This site on coenzyme F420 hydrogenase subunit delta (FrhD) from Methanocaldococcus jannaschii mixes acidic side chains with aliphatic and aromatic ones. A binder must cover the nonpolar surface without stranding carboxylates or backbone groups away from water with no partner. Every structure and binding outcome described here is computed, not measured.

Target sequence: MNETMKAEIESQDDELFDLTPSYLKKEIMVLACGNILFADDGFSVHVIEKLNKILTDKEKQKIALVDAGAGAPQQVLTLIDENSKTKKIIVVDVIDWGIKPGEIKIIEKDELPNPKYHRLDSHDWPLAPLLREVAEKYNIEVKVVGCQAKYISEPDVYIGLSEEVEKAVDKAVEIILRELRGD

Starting antibody Fv: VH: QVQLVQSGAEVKKPGASVKVSCKASGYTFTGYYMNWVRQAPGQGLEWMGDINPNSGGTNYDEKFQGRVTMTRDTSISTAYMELSRLRSDDTAVYYCARGYYRFWSGWMDVWGQGTTVTVSS VL: DIQMTQSPSFLSASVGDRVTITCRASQGISSYLAWYQQKPEKAPKRLIYAASSLQSGVPSRFSGSGSGTEFTLTISSLQPEDFATYYCQQYNSYPYTFGQGTKLEIK

A model of the two together, with the target as the first chain:
Amino acid sequence: MNETMKAEIESQDDELFDLTPSYLKKEIMVLACGNILFADDGFSVHVIEKLNKILTDKEKQKIALVDAGAGAPQQVLTLIDENSKTKKIIVVDVIDWGIKPGEIKIIEKDELPNPKYHRLDSHDWPLAPLLREVAEKYNIEVKVVGCQAKYISEPDVYIGLSEEVEKAVDKAVEIILRELRGD
Amino acid sequence: QVQLVQSGAEVKKPGASVKVSCKASGYTFTGYYMNWVRQAPGQGLEWMGDINPNSGGTNYDEKFQGRVTMTRDTSISTAYMELSRLRSDDTAVYYCARGYYRFWSGWMDVWGQGTTVTVSS
Amino acid sequence: DIQMTQSPSFLSASVGDRVTITCRASQGISSYLAWYQQKPEKAPKRLIYAASSLQSGVPSRFSGSGSGTEFTLTISSLQPEDFATYYCQQYNSYPYTFGQGTKLEIK
């Protein structure tokens, strides 16, 4: 929690007279979704914490690590416009795909729900079709790194990952590093 | 332990309104979309719309736009569906059903017991 | 709107039979499809989500397959308790839509 708030505050402080969030000034966004307070729902936070320690300062000039929590991912996406520098978004989250706990599923842009057939009158779009809509509109590459959760403790607070999901953190970091470094 | 309990059966005349409640327990109410689905006698399932209980934002099927209002009271973990200007073909069982867990779930894993609404003159 | 068409609308089969119900989407829905079972005067119960993932507690004789526009629900060895109406449902796009249903009667 505190590192998440600190990272976002530091990113925004550099933009006092420029209203563009600093994460939109970088070519690659790693967007973490979820809440560290609810067991496996904290998977993505652990992933970006490890990436923060591994990425060089030079790499961080091109790569934004964004902790959006459970409630803010749509807000992050809705701020993207034609002036944003974003060329690639990697979303990190837990999923429910009915596969083994700790197993990672990669979802590409064309596998996301197609917004072409959405007839929504409100700004409350579900996250997945919103991601695809924004990516198609601005020609942004997308990859979702999803980990099958074993246990989400919500509504009870429990800090800590299941053994299976904890092991998946290193796998996700490896996959993301390959994407970030052009493998 | 996840449970959705709906209000009791209603009998209404054409032109009236009905408001059905759905009380949730066993989970964080604001973390999941709530769907409303109806089923006329001898017919299939028809999605009416959903509500995000955290924001209060709604998405309605165009068929019900202008007649349906979905609301919630987060202090008592209760969702509501109100259908106005009732017609005889609104006679149906109305279900609430828990929807998304965040990004990847649009399927309805837990359903209320249903509320029968009868519209007759 | 994405239209979901089930086939057949009605099916009569014997205990032990292999039963297949199909569901066709009017546009591609990837794997964003669920199957529900509804017994008389009961709320629907989810059997399968993500086209092929079996809900916990659902017997292994139920399986789902398909992607894109064509999907199947299979019951490998029909049991008496499987008498019900079955619905597919897409959750790719608003509005979410259901198939018209398949009523399964067991002889």
């Amino acid at each position: 929690m505190n590192e998440t708030m600190k990272a976002e505050i530091e990113s925004q402080d550099d933009e006092l007279f420029d209203l563009t969030p600093s994460y939109l000034k970088k070519e690659i966004m790693v967007l973490a979704c979820g809440n560290i307070l609810f067991a496996d729902d904290g998977f993505s936070v652990h992933v970006i914490e490890k990436l923060n320690k591994i990425l060089t300062d030079k790499e961080k000039q091109k790569i934004a690590l964004v902790d959006a929590g459970a409630g803010a991912p749509q807000q992050v996406l809705t701020l993207i416009d034609e002036n944003s520098k974003t060329k690639k978004i990697i979303v990190v989250d837990v999923i429910d795909w009915g596969i083994k706990p700790g197993e990672i599923k990669i979802i590409e842009k064309d596998e996301l729900p197609n917004p072409k057939y959405h007839r929504l009158d409100s700004h409350d779009w579900p996250l997945a079709p919103l991601l695809r809509e924004v990516a198609e509109k601005y020609n942004i590459e997308v990859k979702v790194v999803g980990c099958q959760a074993k246990y989400i403790s919500e509504p009870d607070v429990y800090i800590g990952l299941s053994e299976e999901v904890e092991k998946a953190v290193d796998k996700a970091v490896e996959i993301i590093l390959r994407e970030l470094r052009g493998d | 332990q996840v449970q959705l309990v709906q209000s009791g059966a209603e009998v209404k005349k054409p032109g009236a309104s009905v408001k059905v409640s759905c009380k949730a327990s066993g989970y964080t109410f604001t973390g999941y979309y709530m769907n409303w689905v109806r089923q006329a006698p001898g017919q299939g399932l028809e999605w009416m719309g959903d509500i995000n209980p955290n924001s209060g934002g709604t998405n309605y099927d165009e068929k019900f736009q202008g007649r349906v209002t979905m609301t919630r009271d987060t202090s008592i973990s209760t969702a509501y569906m109100e259908l106005s200007r009732l017609r005889s073909d609104d006679t149906a069982v109305y279900y609430c059903a828990r929807g998304y867990y965040r990004f990847w779930s649009g399927w309805m894993d837990v359903w209320g017991q249903g509320t029968t609404v009868t519209v007759s003159s | 709107d994405i239209q979901m068409t089930q086939s057949p609308s009605f099916l009569s089969a014997s205990v032990g039979d292999r039963v297949t119900i199909t569901c066709r989407a009017s546009q591609g829905i990837s794997s964003y499809l669920a199957w529900y079972q509804q017994k008389p005067e009961k709320a629907p119960k989810r059997l399968i989500y993500a086209a092929s993932s079996l809900q916990s507690g659902v017997p292994s004789r139920f399986s789902g397959s398909g992607s894109g526009t064509e999907f199947t629900l299979t019951i490998s060895s029909l049991q008496p308790e499987d008498f019900a109406t079955y619905y597919c449902q897409q959750y790719n796009s608003y509005p979410y839509t259901f198939g018209q249903g398949t009523k399964l009667e067991i002889k």

Binder residues carry HC (heavy chain) or LC (light chain), and unprefixed residues belong to the target. Numbering is sequential along each chain, not an antibody scheme. Each variant is compared with the working design, the best so far, which is initially the starting Fv.

## HC G106Y and W107Y

What happens when CDR-H3 receives HC G106Y and W107Y? The pair is predicted to be neutral, and neither replacement is kept.

HC Gly106 has no steady contact, whereas tyrosine lies against Pro113, Pro126, Ala128 and Pro129 and hydrogen-bonds to the Ala128 backbone. HC Tyr107 turns a glancing contact with Asp96 into a hydrogen bond. However, the pose shifts: HC Thr28 loses its hydrogen bonds to Glu154, and HC Arg102 trades a salt bridge with Asp41 for one with Glu154. Gains and losses may cancel.

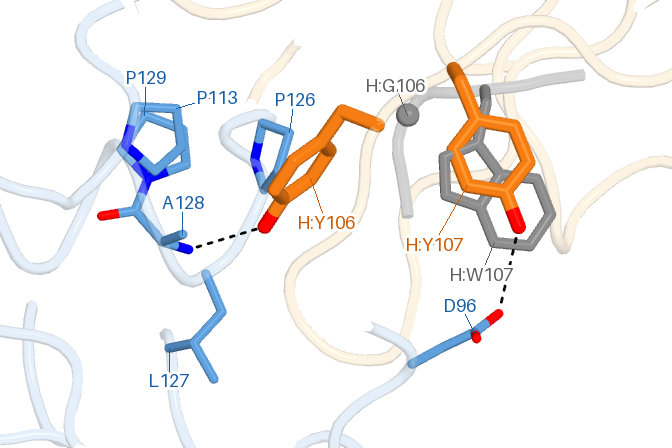
HC G106Y and W107Y near Asp96, Pro113 and Ala128, with old side chains gray, new ones orange and target residues blue. Each close-up shows one of several predicted models, with close polar atoms joined by dashes; some don't hold up in repeat predictions, and the text doesn't count them.

## HC N35H, D50W and W107Y

How does HC W107Y fare with HC N35H in CDR-H1 and HC D50W in CDR-H2? The predicted effect is neutral, so the working design stands.

Neither residue at HC 35 engages the target steadily. HC Trp50 reaches Asp124 and Trp125, which the aspartate does not, and HC Tyr107 again bonds to Asp96. Possibly offsetting this, HC Tyr107 and Trp50 make their gains while LC Tyr94 leaves Pro126 and the HC Thr28 backbone releases Glu154.

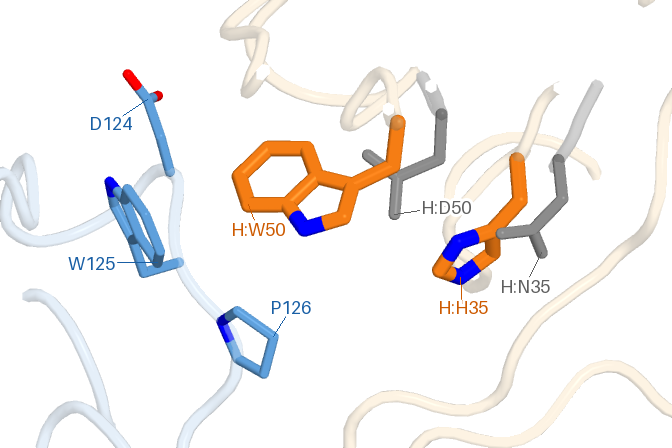
HC D50W and N35H, shown with Asp124, Trp125 and Pro126.

## HC Y32N and LC N92S

What comes of two smaller side chains, HC Y32N in CDR-H1 and LC N92S in CDR-L3? This variant is predicted to be neutral and is set aside.

LC Asn92 only brushes the loop around Asn114, while serine hydrogen-bonds to that residue's backbone. Meanwhile HC 32 loses its faint contact with Glu154, and HC Thr28 loses its hydrogen bonds there, suggesting an even exchange.

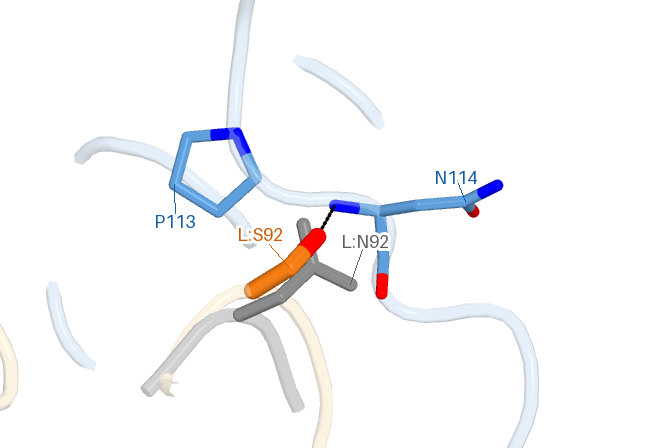
LC N92S beside Pro113 and Asn114.

## HC W107Y and LC N92Y

What if HC W107Y is paired with LC N92Y? The combination is predicted to be beneficial, and both replacements enter the working design.

HC Tyr107 merely grazes Asp96, as tryptophan does. LC Tyr92 replaces asparagine's light contact by resting against Pro113, Asn114 and Tyr117. Elsewhere, HC Phe103 gains a backbone hydrogen bond with Ala128. An aromatic ring plausibly suits the proline and tyrosine surfaces, though this pair cannot assign credit to either replacement.

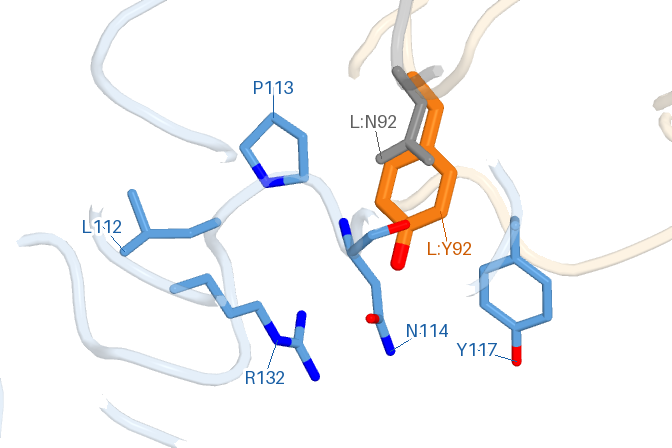
LC N92Y with Pro113, Asn114 and Tyr117.

## HC D50W and N59Y, LC Y92N

How do HC D50W and N59Y in CDR-H2 perform alongside the reversion LC Y92N? Together they are predicted to be strongly deleterious, and none is kept.

HC Trp50 adds contact from Asp124 to Pro126. HC Tyr59 exchanges asparagine's hydrogen bonds to Ser122 and Asp124 for one to the Tyr117 backbone and contact with Trp125. LC Asn92 bonds to the Asn114 backbone but lacks the ring's packing. The pose shifts, and the salt bridge from HC Glu62 to Arg119 breaks. Any of these changes could contribute.

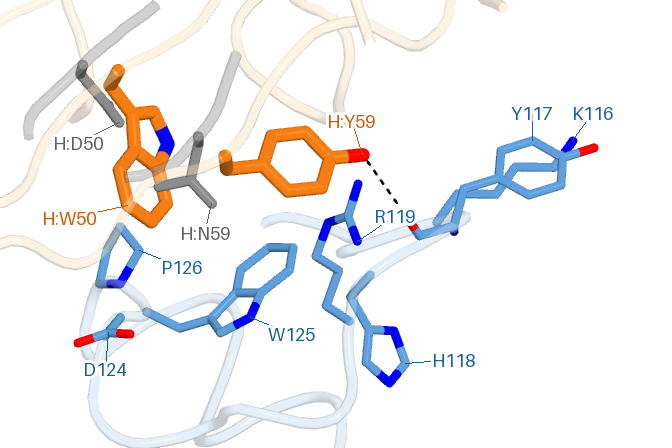
HC N59Y and D50W near Tyr117, Asp124, Trp125 and Pro126.

## HC F103W

What does enlarging a CDR-H3 ring through HC F103W do? It is predicted to be beneficial and is carried forward.

Phenylalanine contacts the helical residues Leu127 and Ala128. Tryptophan keeps these and the backbone bond to Ala128, while extending to Val91, Asp93, Ile95, Leu131 and Val144. It also hydrogen-bonds to Asp93. Indole appears to suit this pocket between helix and strands because it fills nonpolar space and offers the carboxylate an NH.

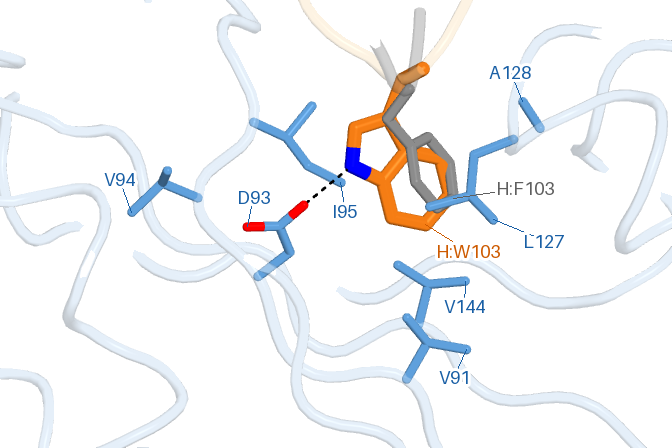
HC F103W among Val91, Asp93, Ile95, Leu127, Ala128 and Val144.

## HC W103F and W104Y, LC Y92N

What follows from combining HC W103F, its neighbor HC W104Y, and LC Y92N? The result is predicted to be deleterious, leaving the working design unchanged.

HC Phe103 covers less of the pocket and has no bond to Asp93. HC Tyr104 retains Trp97 and bonds to the Asp96 backbone, but gives up Ile95 and Ala128. LC Asn92 lacks the hydrogen bond that tyrosine now makes to Arg132. Reduced nonpolar burial is a likely cause, with the individual shares unresolved.

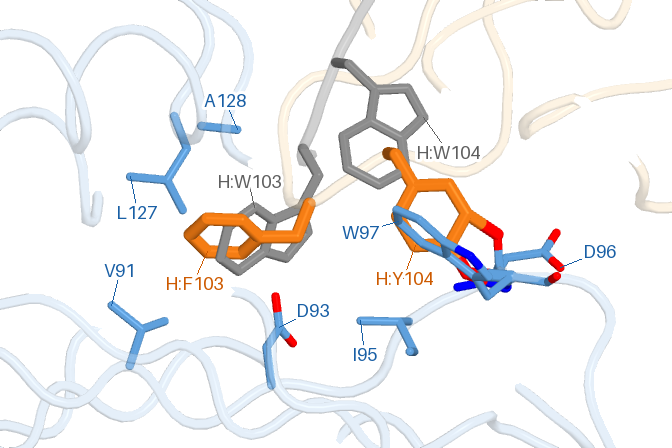
HC W103F and W104Y with Asp93, Ile95, Asp96, Trp97 and Ala128.

## HC Y100S and W103F, LC Y92N

What if HC W103F and LC Y92N instead accompany HC Y100S in CDR-H3? This variant is predicted to be deleterious and is dropped.

HC Tyr100 leans on Asp96 and hydrogen-bonds to its backbone, whereas serine makes no steady contact, probably for lack of reach. The Asp93 bond from HC 103 also disappears, and LC Asn92 only skims its loop, so serine cannot be blamed alone.

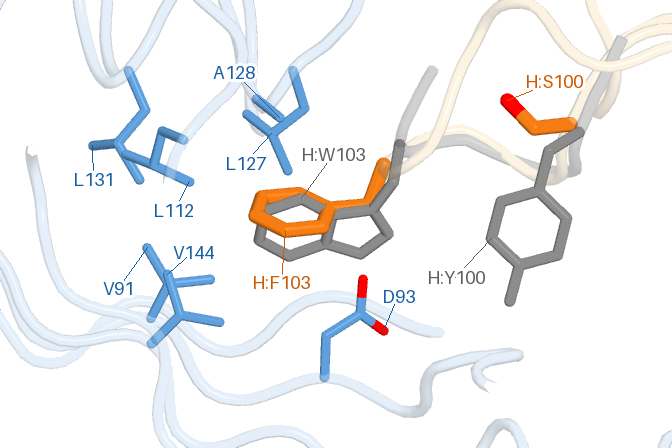
HC W103F and Y100S, shown with Val91, Asp93, Leu127 and Ala128.

## HC G99A and W103F, LC Y92N

How does HC G99A, near the start of CDR-H3, behave with HC W103F and LC Y92N? The set is predicted to be strongly deleterious and is not adopted.

Neither residue at HC 99 makes steady contact. The reversions again remove bonds to Asp93 and Arg132, and HC Arg102 loses its backbone bond with Leu127. The contacts do not clearly explain so large a drop, although the loop may need glycine's flexibility.

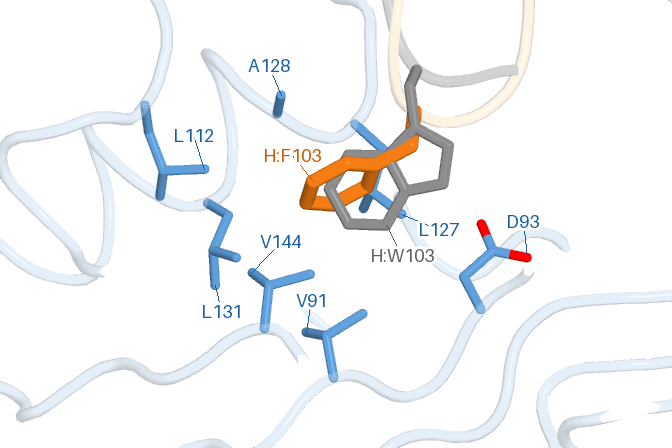
HC W103F amid Val91, Asp93, Leu112, Leu127 and Leu131.

## HC G31Y and LC Y92N

What is the effect of HC G31Y in CDR-H1 together with LC Y92N? They are predicted to be deleterious, so the working design stays.

HC Tyr31 reaches Phe38 and Glu154, where glycine has no steady contact. LC Asn92 still meets Pro113 but loses Asn114 and Arg132. That loss may outweigh the added surface, or the new tyrosine may carry its own cost.

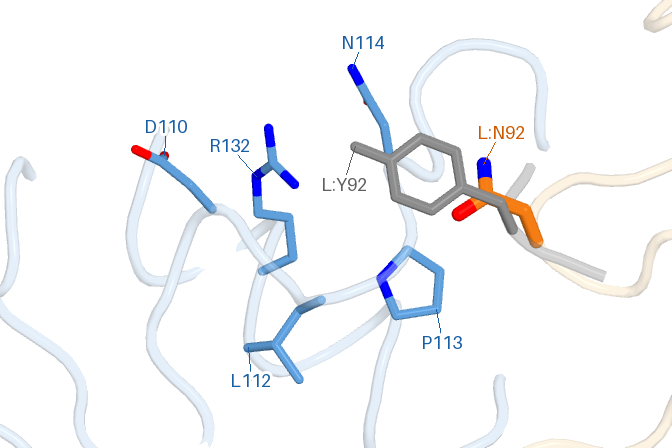
LC Y92N near Pro113, Asn114 and Arg132.

## LC Y49R

What does a positive charge from the framework replacement LC Y49R do? It is predicted to be deleterious, and tyrosine is retained.

LC Tyr49 hydrogen-bonds to Asp96 and lies against it and Gly98. Arginine forms a salt bridge with Asp96 but loses Gly98, while HC Trp103 disengages from Asp93. The new ion pair apparently fails to repay these losses and the cost of desolvating its charges.

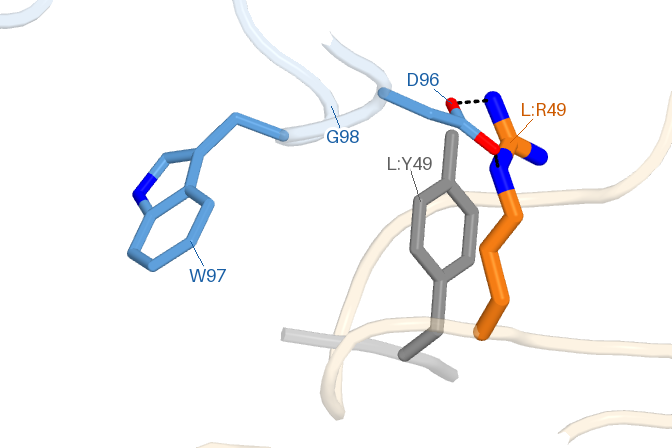
LC Y49R beside Asp96, Trp97 and Gly98.

## HC Y33W

How does CDR-H1 respond to HC Y33W? The replacement is predicted to be slightly beneficial and joins the working design.

Tyrosine contacts Asp124 and Pro126 and hydrogen-bonds to the backbone of Asp124 and Trp125. Tryptophan gives up those bonds but spreads across all three residues. Broader coverage of this loop seems to narrowly outweigh the lost hydroxyl.

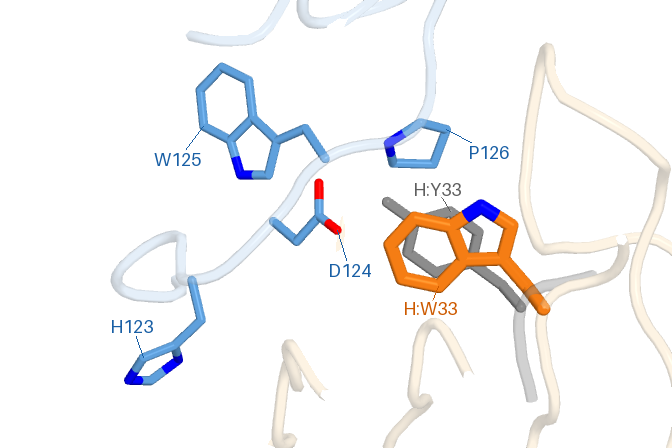
HC Y33W with His123, Asp124, Trp125 and Pro126.

## HC W33Y and W103L, LC Y92N

What happens when the aliphatic replacement HC W103L comes with HC W33Y and LC Y92N? The combination is predicted to be deleterious and is discarded.

HC Leu103 still touches Asp93 and Leu127 and keeps the Ala128 backbone bond, but loses Val91, Ile95, Leu131, Val144 and the Asp93 hydrogen bond. HC Tyr33 recovers its bonds to the target backbone, while LC Asn92 makes only faint contact. An underfilled pocket probably contributes, though leucine is not tested alone.

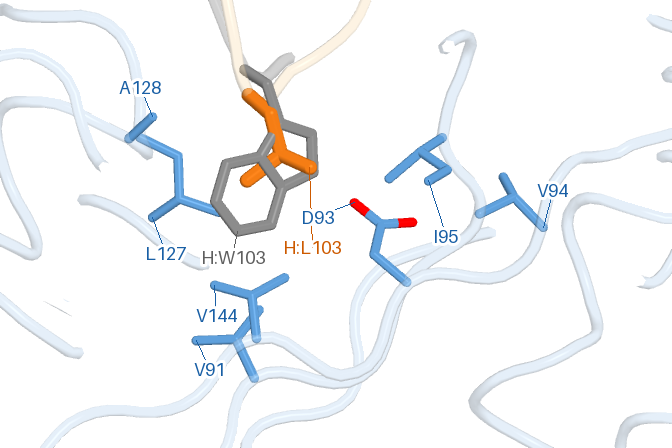
HC W103L among Val91, Asp93, Ile95, Leu127 and Val144.

## LC Y92N

What does LC Y92N do by itself? Alone it is predicted to be slightly deleterious, so tyrosine remains.

Asparagine abandons the ring's contacts with Pro113 and Asn114, bonding through its backbone to His118 instead, and LC Tyr32 loses Trp97. This suggests a modest contribution from LC Tyr92, and that the larger drops in variants carrying this reversion also involve their other replacements.

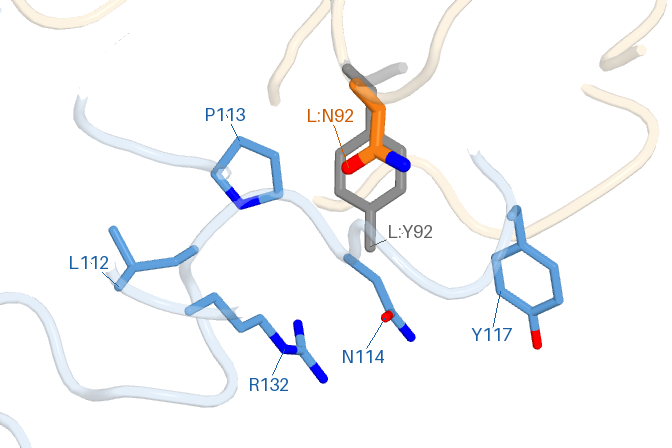
LC Y92N with Pro113, Asn114, Tyr117 and Arg132.

## What the target wants

The best design carries HC Y33W, F103W and W107Y with LC N92Y. Together these are predicted to be strongly beneficial relative to the start, with a confidently modelled interface.

Final sequence: VH: QVQLVQSGAEVKKPGASVKVSCKASGYTFTGYWMNWVRQAPGQGLEWMGDINPNSGGTNYDEKFQGRVTMTRDTSISTAYMELSRLRSDDTAVYYCARGYYRWWSGYMDVWGQGTTVTVSS VL: DIQMTQSPSFLSASVGDRVTITCRASQGISSYLAWYQQKPEKAPKRLIYAASSLQSGVPSRFSGSGSGTEFTLTISSLQPEDFATYYCQQYYSYPYTFGQGTKLEIK

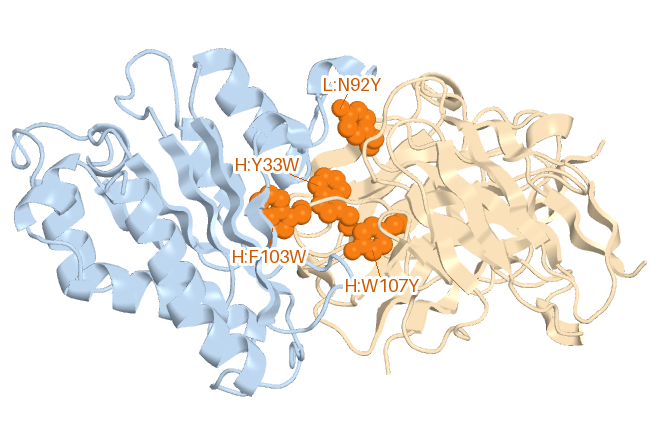
The whole final complex, with the target pale blue, the binder pale orange and side chains that differ from the start as orange spheres.

The predictions favor an interface centered on CDR-H3. Most clearly, they favor tryptophan at HC 103, which fills the nonpolar pocket while bonding to Asp93. Around it, HC Arg102 pairs with Asp41 and Asp93, HC Trp104 covers Ile95 and Trp97, and HC Tyr100 and LC Tyr49 hold Asp96. Of these supporting positions, only LC 49 is tested alone, and there tyrosine is favored over arginine.

Smaller predicted gains come from broad rings on the target's loops: HC Trp33 along Asp124 to Pro126, and LC Tyr92 on Pro113 and Asn114. HC Tyr107 is carried along with no demonstrated benefit of its own.

The predictions discourage shrinking HC 103 or LC 92. Less certainly, because the evidence comes from combinations, they caution against replacing HC Gly99, Tyr100, Trp104 or Asn59. Overall, they favor added aromatic surface where it preserves the pose and the surrounding salt bridges.